Target, a head-tail adaptor protein from Sphingomonas: MTALSSTRLKHQVTLLAPDDIDNGRGGRKPNPATGGWKAYAKPWAEVIALRGDEAVRQSVERSAQLWRVEIRIRDDVTPSHRVRWGTIVMQVKAAAPNSAGDGLVMTCLSERTA

Starting design, an 88-residue minibinder: NHHEKELDRLALKLFMEMFSKQYNDIKKRLSSGKASYTGVFSVGDKRYRLTYKPKGSKLSKKRRERDAERFLRRINRAFKEAFKLLEQ

In silico complex, binder last:
């Protein structure tokens, strides 16, 4: 029923895919020219920080933050991709169409380093 | 890494909870007989395209509801399978 309203899409994010090259031995290595990542889209998004039970709260305080990110529907985002929002780089952990089918809902995780 | 796996489990659990809260809305939309629902679902290490198109415009309301329910159960099974793999 509920369509993704454009008024909810207030933040621009960058979608990043791995940028690998042949390592010459049948494997892959990150492309050093790009640092291993290439931007392939810059959609507008809804970005919401997620809170959970005590275990999630402890993880957010020490190592990670969970996010709900929603963009217009597309079919090329995978968990190997990343979502950049400003200085925050997030791993895509799950993705599915929203209830109306006009948006892609992603649960993402950003890491902290000590 | 113990913490990384626990965070992956939690992210997937939260995703499943968000999806389940919308379950009835999705079912109503698909049961209308007019809606399709196509997308790529990424769950754990798995990525697959699922497509729902209503079969024939003449199905009864009860059949449309059962058909939509069957499709949604496929999605839920995929989520639960991915969650189970993260528990190992």

The site centres on the target strand carrying K93 to P97 and the loop that follows it. From the binder's first helix, L7, L10 and L14 cover a hydrophobic surface of target L50, V56, A64, L66 and L109, while Q22, I26 and R29 meet the target loop at S99 and A100. The binder's first strand runs alongside the target strand, with a backbone hydrogen bond from binder S42 to target A95.

All structures and binding outcomes here are computed predictions, not measurements.

## Variant 1

D8E/R29W/Y37N is predicted to be strongly deleterious relative to the starting design. Originally, D8 forms a salt bridge with target K93, R29 hydrogen-bonds to the backbone of target A100, and Y37 to that of P97 and N98. The variant cannot be placed reliably. Losing the hold on this loop is a plausible cause, but no replacement is tested alone.

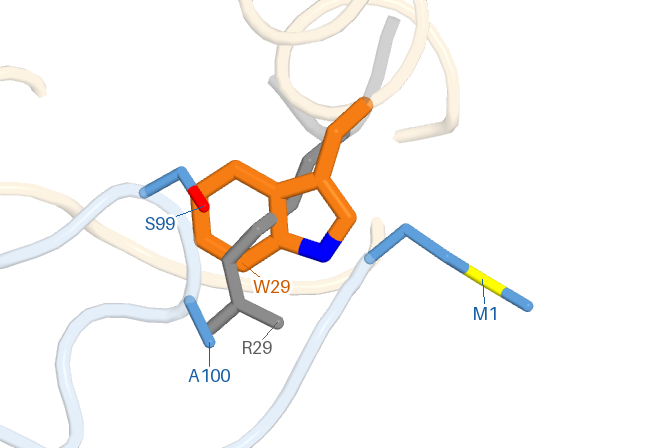
R29W, overlaid on the earlier pose, with the old side chain in gray, the new one in orange and target M1, S99 and A100 in blue. In every panel, a dashed line is a polar contact in that particular model; the description keeps to bonds found in a majority of the models.

## Variant 2

With D8R/L14F/F41M, predicted binding is essentially unchanged. R8 gives up the salt bridge to target K93, and M41 keeps target A96 but loses P97. The larger F14 extends from target L50 to R51, G52 and L66. These gains and losses may offset one another, or each may matter little.

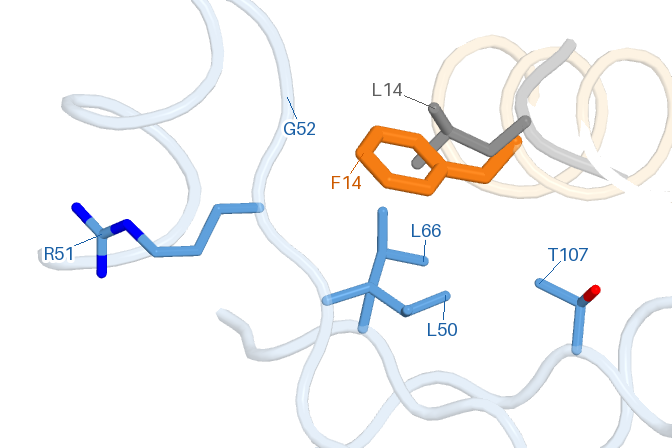
L14F with target L50, R51, G52 and L66.

## Variant 3

L7I is predicted to be neutral. Isoleucine rests against target A64 and L109 as leucine does, suggesting that this hydrophobic patch accepts either shape. Elsewhere, binder D25 gains a hydrogen bond to target S99 while R29 loses its bond to target A100.

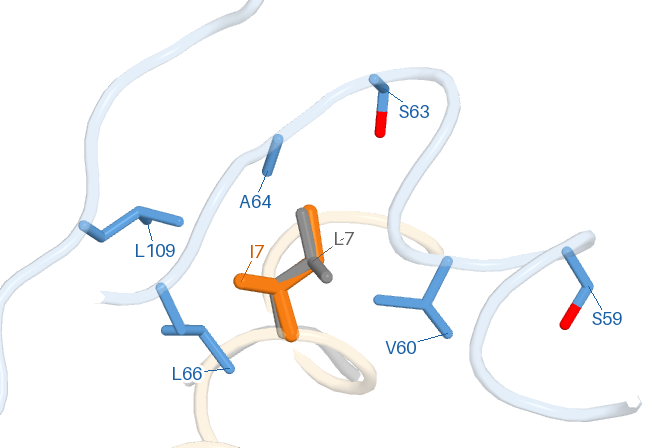
L7I with target S63, A64, L66 and L109.

## Variant 4

The predicted effect of L7I/D8F/Q22F is strongly negative, and no dependable pose emerges. Since L7I alone is neutral, the phenylalanines are the likelier cause. They can reproduce neither the salt bridge from D8 to target K93 nor the hydrogen bond from Q22 to the backbone of target S99.

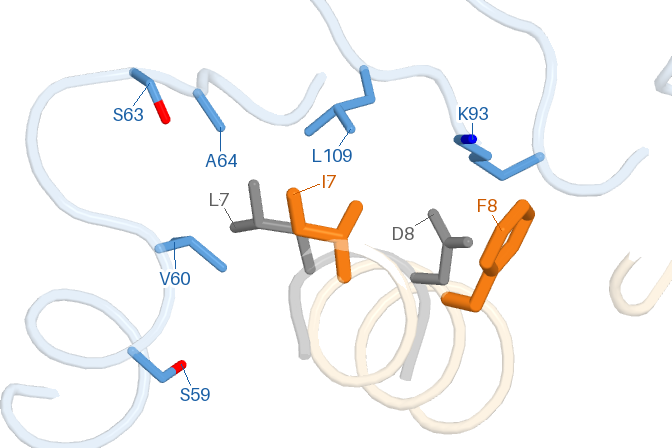
L7I/D8F with target A64, K93 and L109.

## Variant 5

L10M leaves predicted binding about the same. The longer methionine retains target V56 and L66 and also reaches V60, while binder Q22 loses its hydrogen bond to target S99. The extra hydrophobic contact brings no net gain, and the starting design remains the best so far.

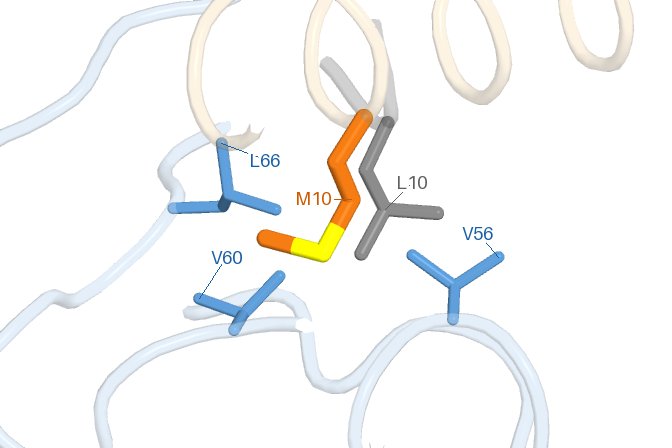
L10M with target V56, V60 and L66.

## Variant 6

H3R/F15L/D45K is predicted to be strongly beneficial and becomes the best design so far. R3 lies against target S63, whereas H3 has no stable partner. F15 spans target A94, A95, A96 and T107, but the smaller L15 touches only A94. Loop position 45 makes no lasting contact before or after.

The binder also shifts, bringing its D25, R29 and V40 against target M1, G101 and P79, respectively. Binder M18 leaves target R68, and the hydrogen bonds from Q22 to target S99 and from R29 to target A100 are lost. Less bulk at position 15 may let the binder settle differently, although the gain cannot be assigned to one replacement.

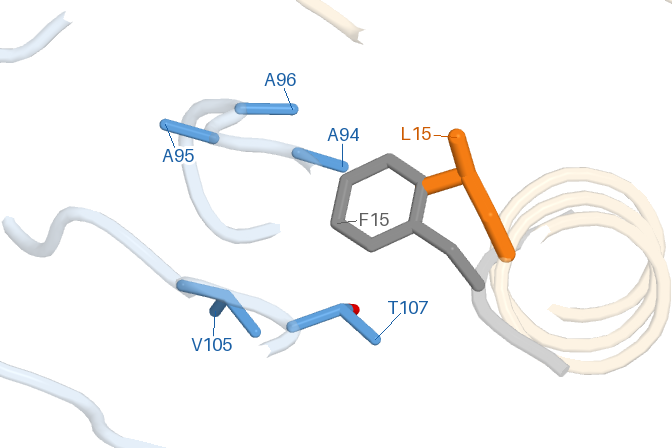
F15L with target A94, A95, A96 and T107.

## Variant 7

Predicted binding is improved by L15H, which is carried forward with H3R and D45K. Histidine sits against target A94 just as leucine does, so the contacts do not explain the gain. A compact, polar ring may suit a position beside the target strand and near T107.

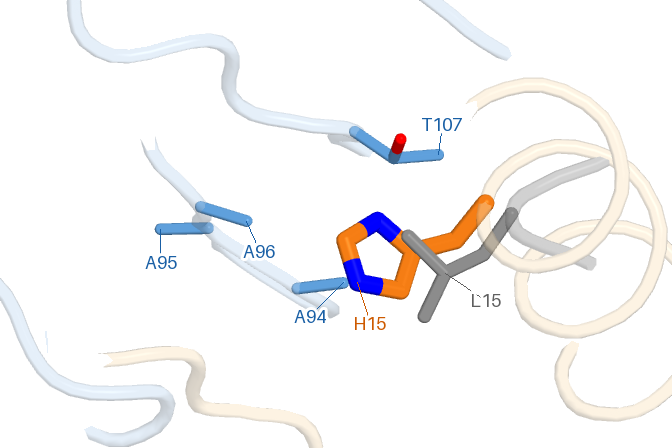
L15H with target A94, A95, A96 and T107.

## Variant 8

M18E has a neutral predicted effect. In the best design so far, M18 touches target V105; glutamate instead forms a salt bridge with target R68. The charge pair may only compensate for the lost hydrophobic contact and the cost of removing water from the charges.

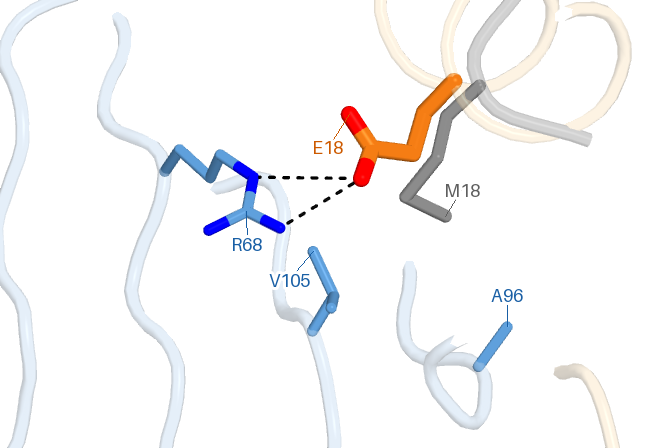
M18E with target R68, A96 and V105.

## Variant 9

For M18E/R47T/K80R, predicted binding is unchanged. E18 again trades target V105 for a salt bridge with R68. The shorter T47 contacts target P79 in place of S80, and binder position 80, on the second helix, has no steady partner with either side chain.

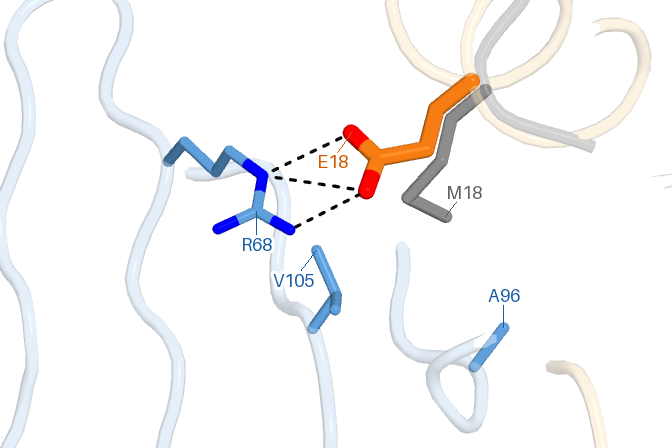
M18E beside target R68, A96 and V105.

## Variant 10

L10H/I26S/S42K is predicted to be neutral. H10 keeps target V56 and L66 and adds G52, while S26 loses only a marginal contact with target S99.

In the best design so far, the backbone of S42 pairs with target K93, rather than A95 as at the start. K42 preserves this pairing and adds a hydrogen bond to the backbone of target P79. It also places a positive charge near target R82 and K93, which may cancel any benefit.

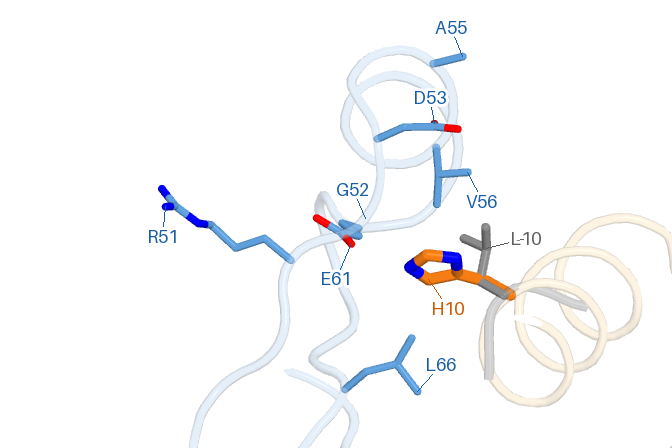
L10H with target G52, V56 and L66.

## Variant 11

D25G reduces predicted binding. Both aspartate and glycine only graze target S99, and binder L10 gains a contact with target G52, so the contacts offer no clear explanation. Position 25 lies within the first helix, which the flexibility of glycine may destabilize.

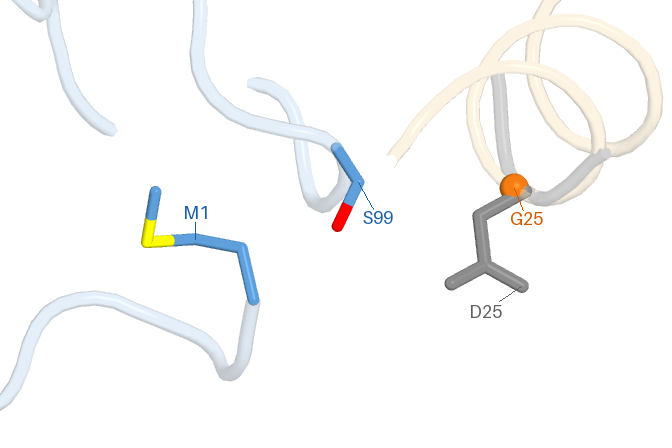
D25G with target M1 and S99.

## Variant 12

M18Q makes no appreciable difference to predicted binding. Glutamine, similar in length to methionine, maintains the contact with target V105. Together with M18E, this suggests that position 18 need not be hydrophobic.

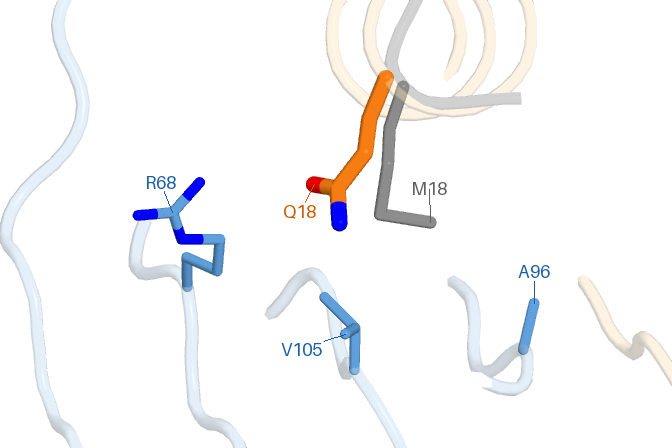
M18Q with target R68, A96 and V105.

## Variant 13

The predicted effect of S31A/V40I/F83L is neutral. Like valine, I40 touches target P79 and A95 and pairs with the A95 backbone, and it also reaches T78. Binder positions 31 and 83 do not engage the target. The hydrogen bond from R3 to target S63 and the salt bridge from K13 to target D53 disappear without a net penalty.

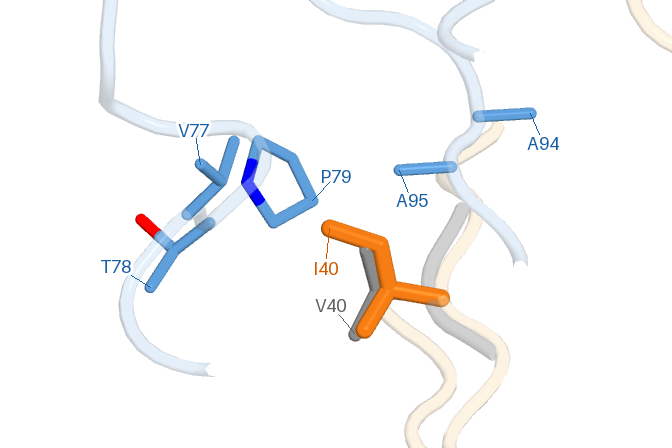
V40I with target T78, P79 and A95.

## Variant 14

Predicted binding holds steady with E6S/L14Y/D25T. The short S6 loses glutamate's hydrogen bond to target S59, Y14 stays on target L50, and T25 makes fuller contact with target M1 and S99. As with L14F, position 14 appears to have room for an aromatic ring.

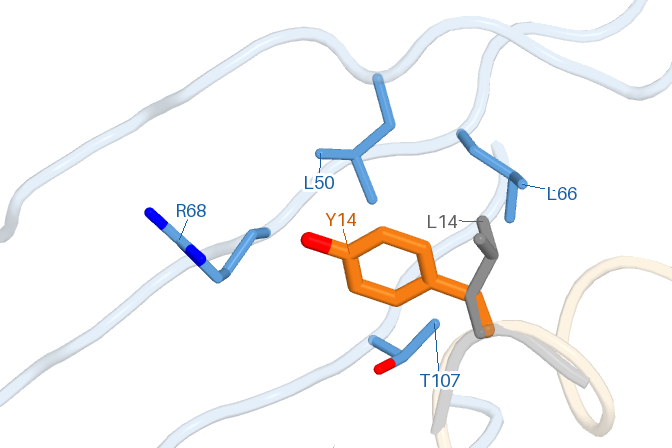
L14Y with target L50, L66, R68 and T107.

## Variant 15

V40W is predicted to be neutral. Tryptophan keeps valine's contacts and backbone pairing, spreads over target V77, T78 and V92 to A94, and hydrogen-bonds to the V77 backbone. Meanwhile, binder S42 loses target P79, and R47 moves from target S80 to P79. The large ring may gain its contacts partly at its neighbours' expense.

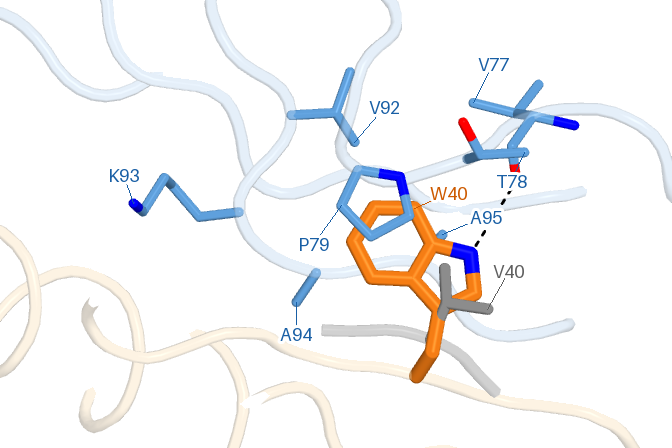
V40W with target V77 to P79 and V92 to A95.

## Variant 16

With Q22N, predicted binding is unchanged. The shorter amide still reaches target S99, so the exact length seems unimportant here. Binder L10 loses its contact with target V56 at no evident cost.

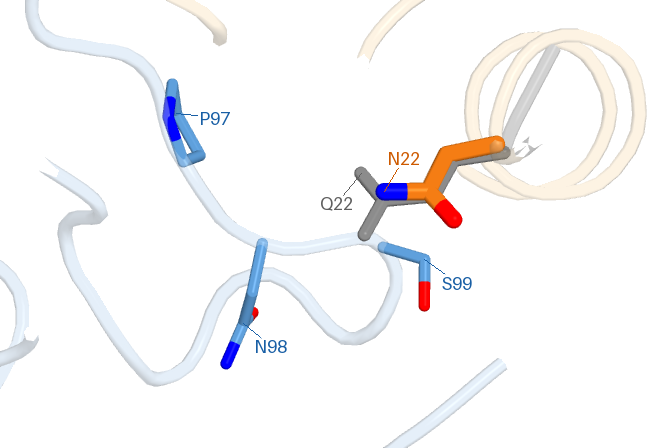
Q22N with target P97, N98 and S99.

## Variant 17

K13M/V40M/S42P sharply reduces predicted binding. M13 loses the salt bridge to target D53, while M40 retains the backbone pairing with target A95. P42 touches target P79 and K93 but no longer pairs with the K93 backbone.

Proline lacks an amide hydrogen and fits poorly in strands, making it the likeliest cause, particularly as variant 13 tolerates both a change at position 40 and the loss of the same salt bridge. S42P is not tested alone, however.

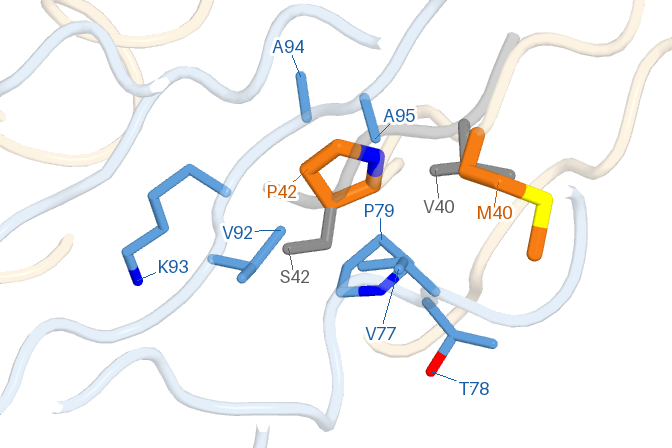
V40M/S42P with target T78, P79, K93 and A95.

## Variant 18

L10I is neutral in the prediction. Isoleucine covers target V56 and L66 as leucine does. With the methionine and histidine variants, this suggests that the patch accepts several medium-sized side chains.

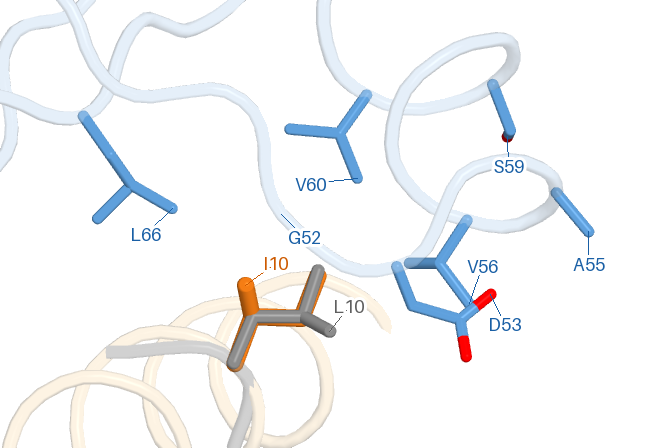
L10I with target V56, V60 and L66.

## Variant 19

D25S/R29M/F41D is predicted to be strongly deleterious, and the complex cannot be modelled with confidence. In the best design so far, R29 hydrogen-bonds to the backbone of target S99 and lies against A100 and G101, F41 covers target A94, and D25 only brushes target S99. Methionine cannot make arginine's side-chain hydrogen bond, and D41 would put a charge against a nonpolar surface. Either could contribute, as could a weaker helix with S25.

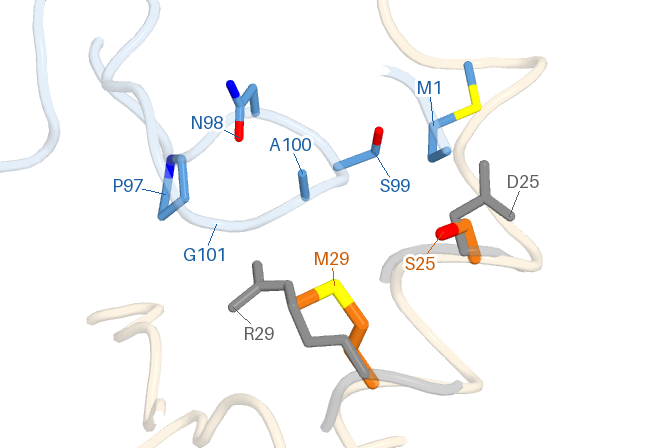
D25S/R29M, overlaid on the earlier pose, with target M1 and P97 to G101.

## Final design

The best design overall is H3R/F15H/D45K, from variant 7, with predicted binding greatly improved over the start.

Final sequence: NHREKELDRLALKLHMEMFSKQYNDIKKRLSSGKASYTGVFSVGKKRYRLTYKPKGSKLSKKRRERDAERFLRRINRAFKEAFKLLEQ

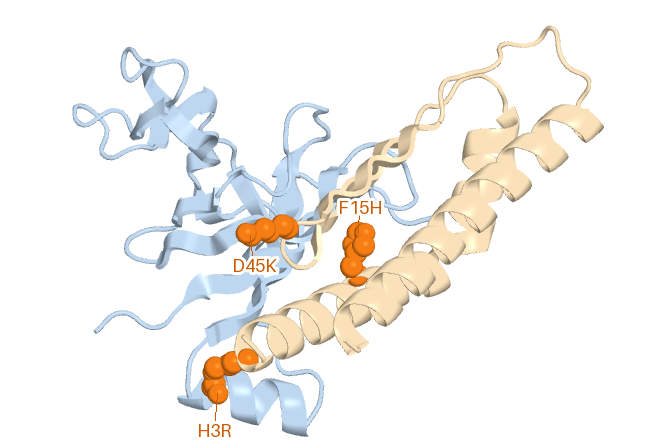
The final complex, with the target in pale blue, the binder in pale orange and the side chains that differ from the start as orange spheres.

## What the target favors

The predictions favor a binder that lays a helix across the target's hydrophobic surface and pairs a strand with target K93 to A95. Binder positions 7, 10 and 14 cover target A64/L109, V56/L66 and L50, respectively. Leucine suffices at each, and none of the alternatives tried offers a predicted gain. At position 15, facing target A94, histidine is favored over leucine. The largest gain accompanies the removal of phenylalanine there, together with the arrival of R3 and K45.

On the binder strand, positions 40 and 42 accept varied side chains in variants that keep their backbone pairing, and position 41 appears to suit a nonpolar residue. Toward target P97 to G101, the favored design keeps an amide at 22, arginine at 29 and tyrosine at 37, although the evidence that these are needed comes from combined replacements.

The predictions disfavor glycine at helix position 25. With less certainty, they also disfavor proline at 42, aspartate at 41, and phenylalanine in place of the polar residues at 8 and 22. Added contacts alone, whether a salt bridge at 18 or a large ring at 40, do not improve predicted binding.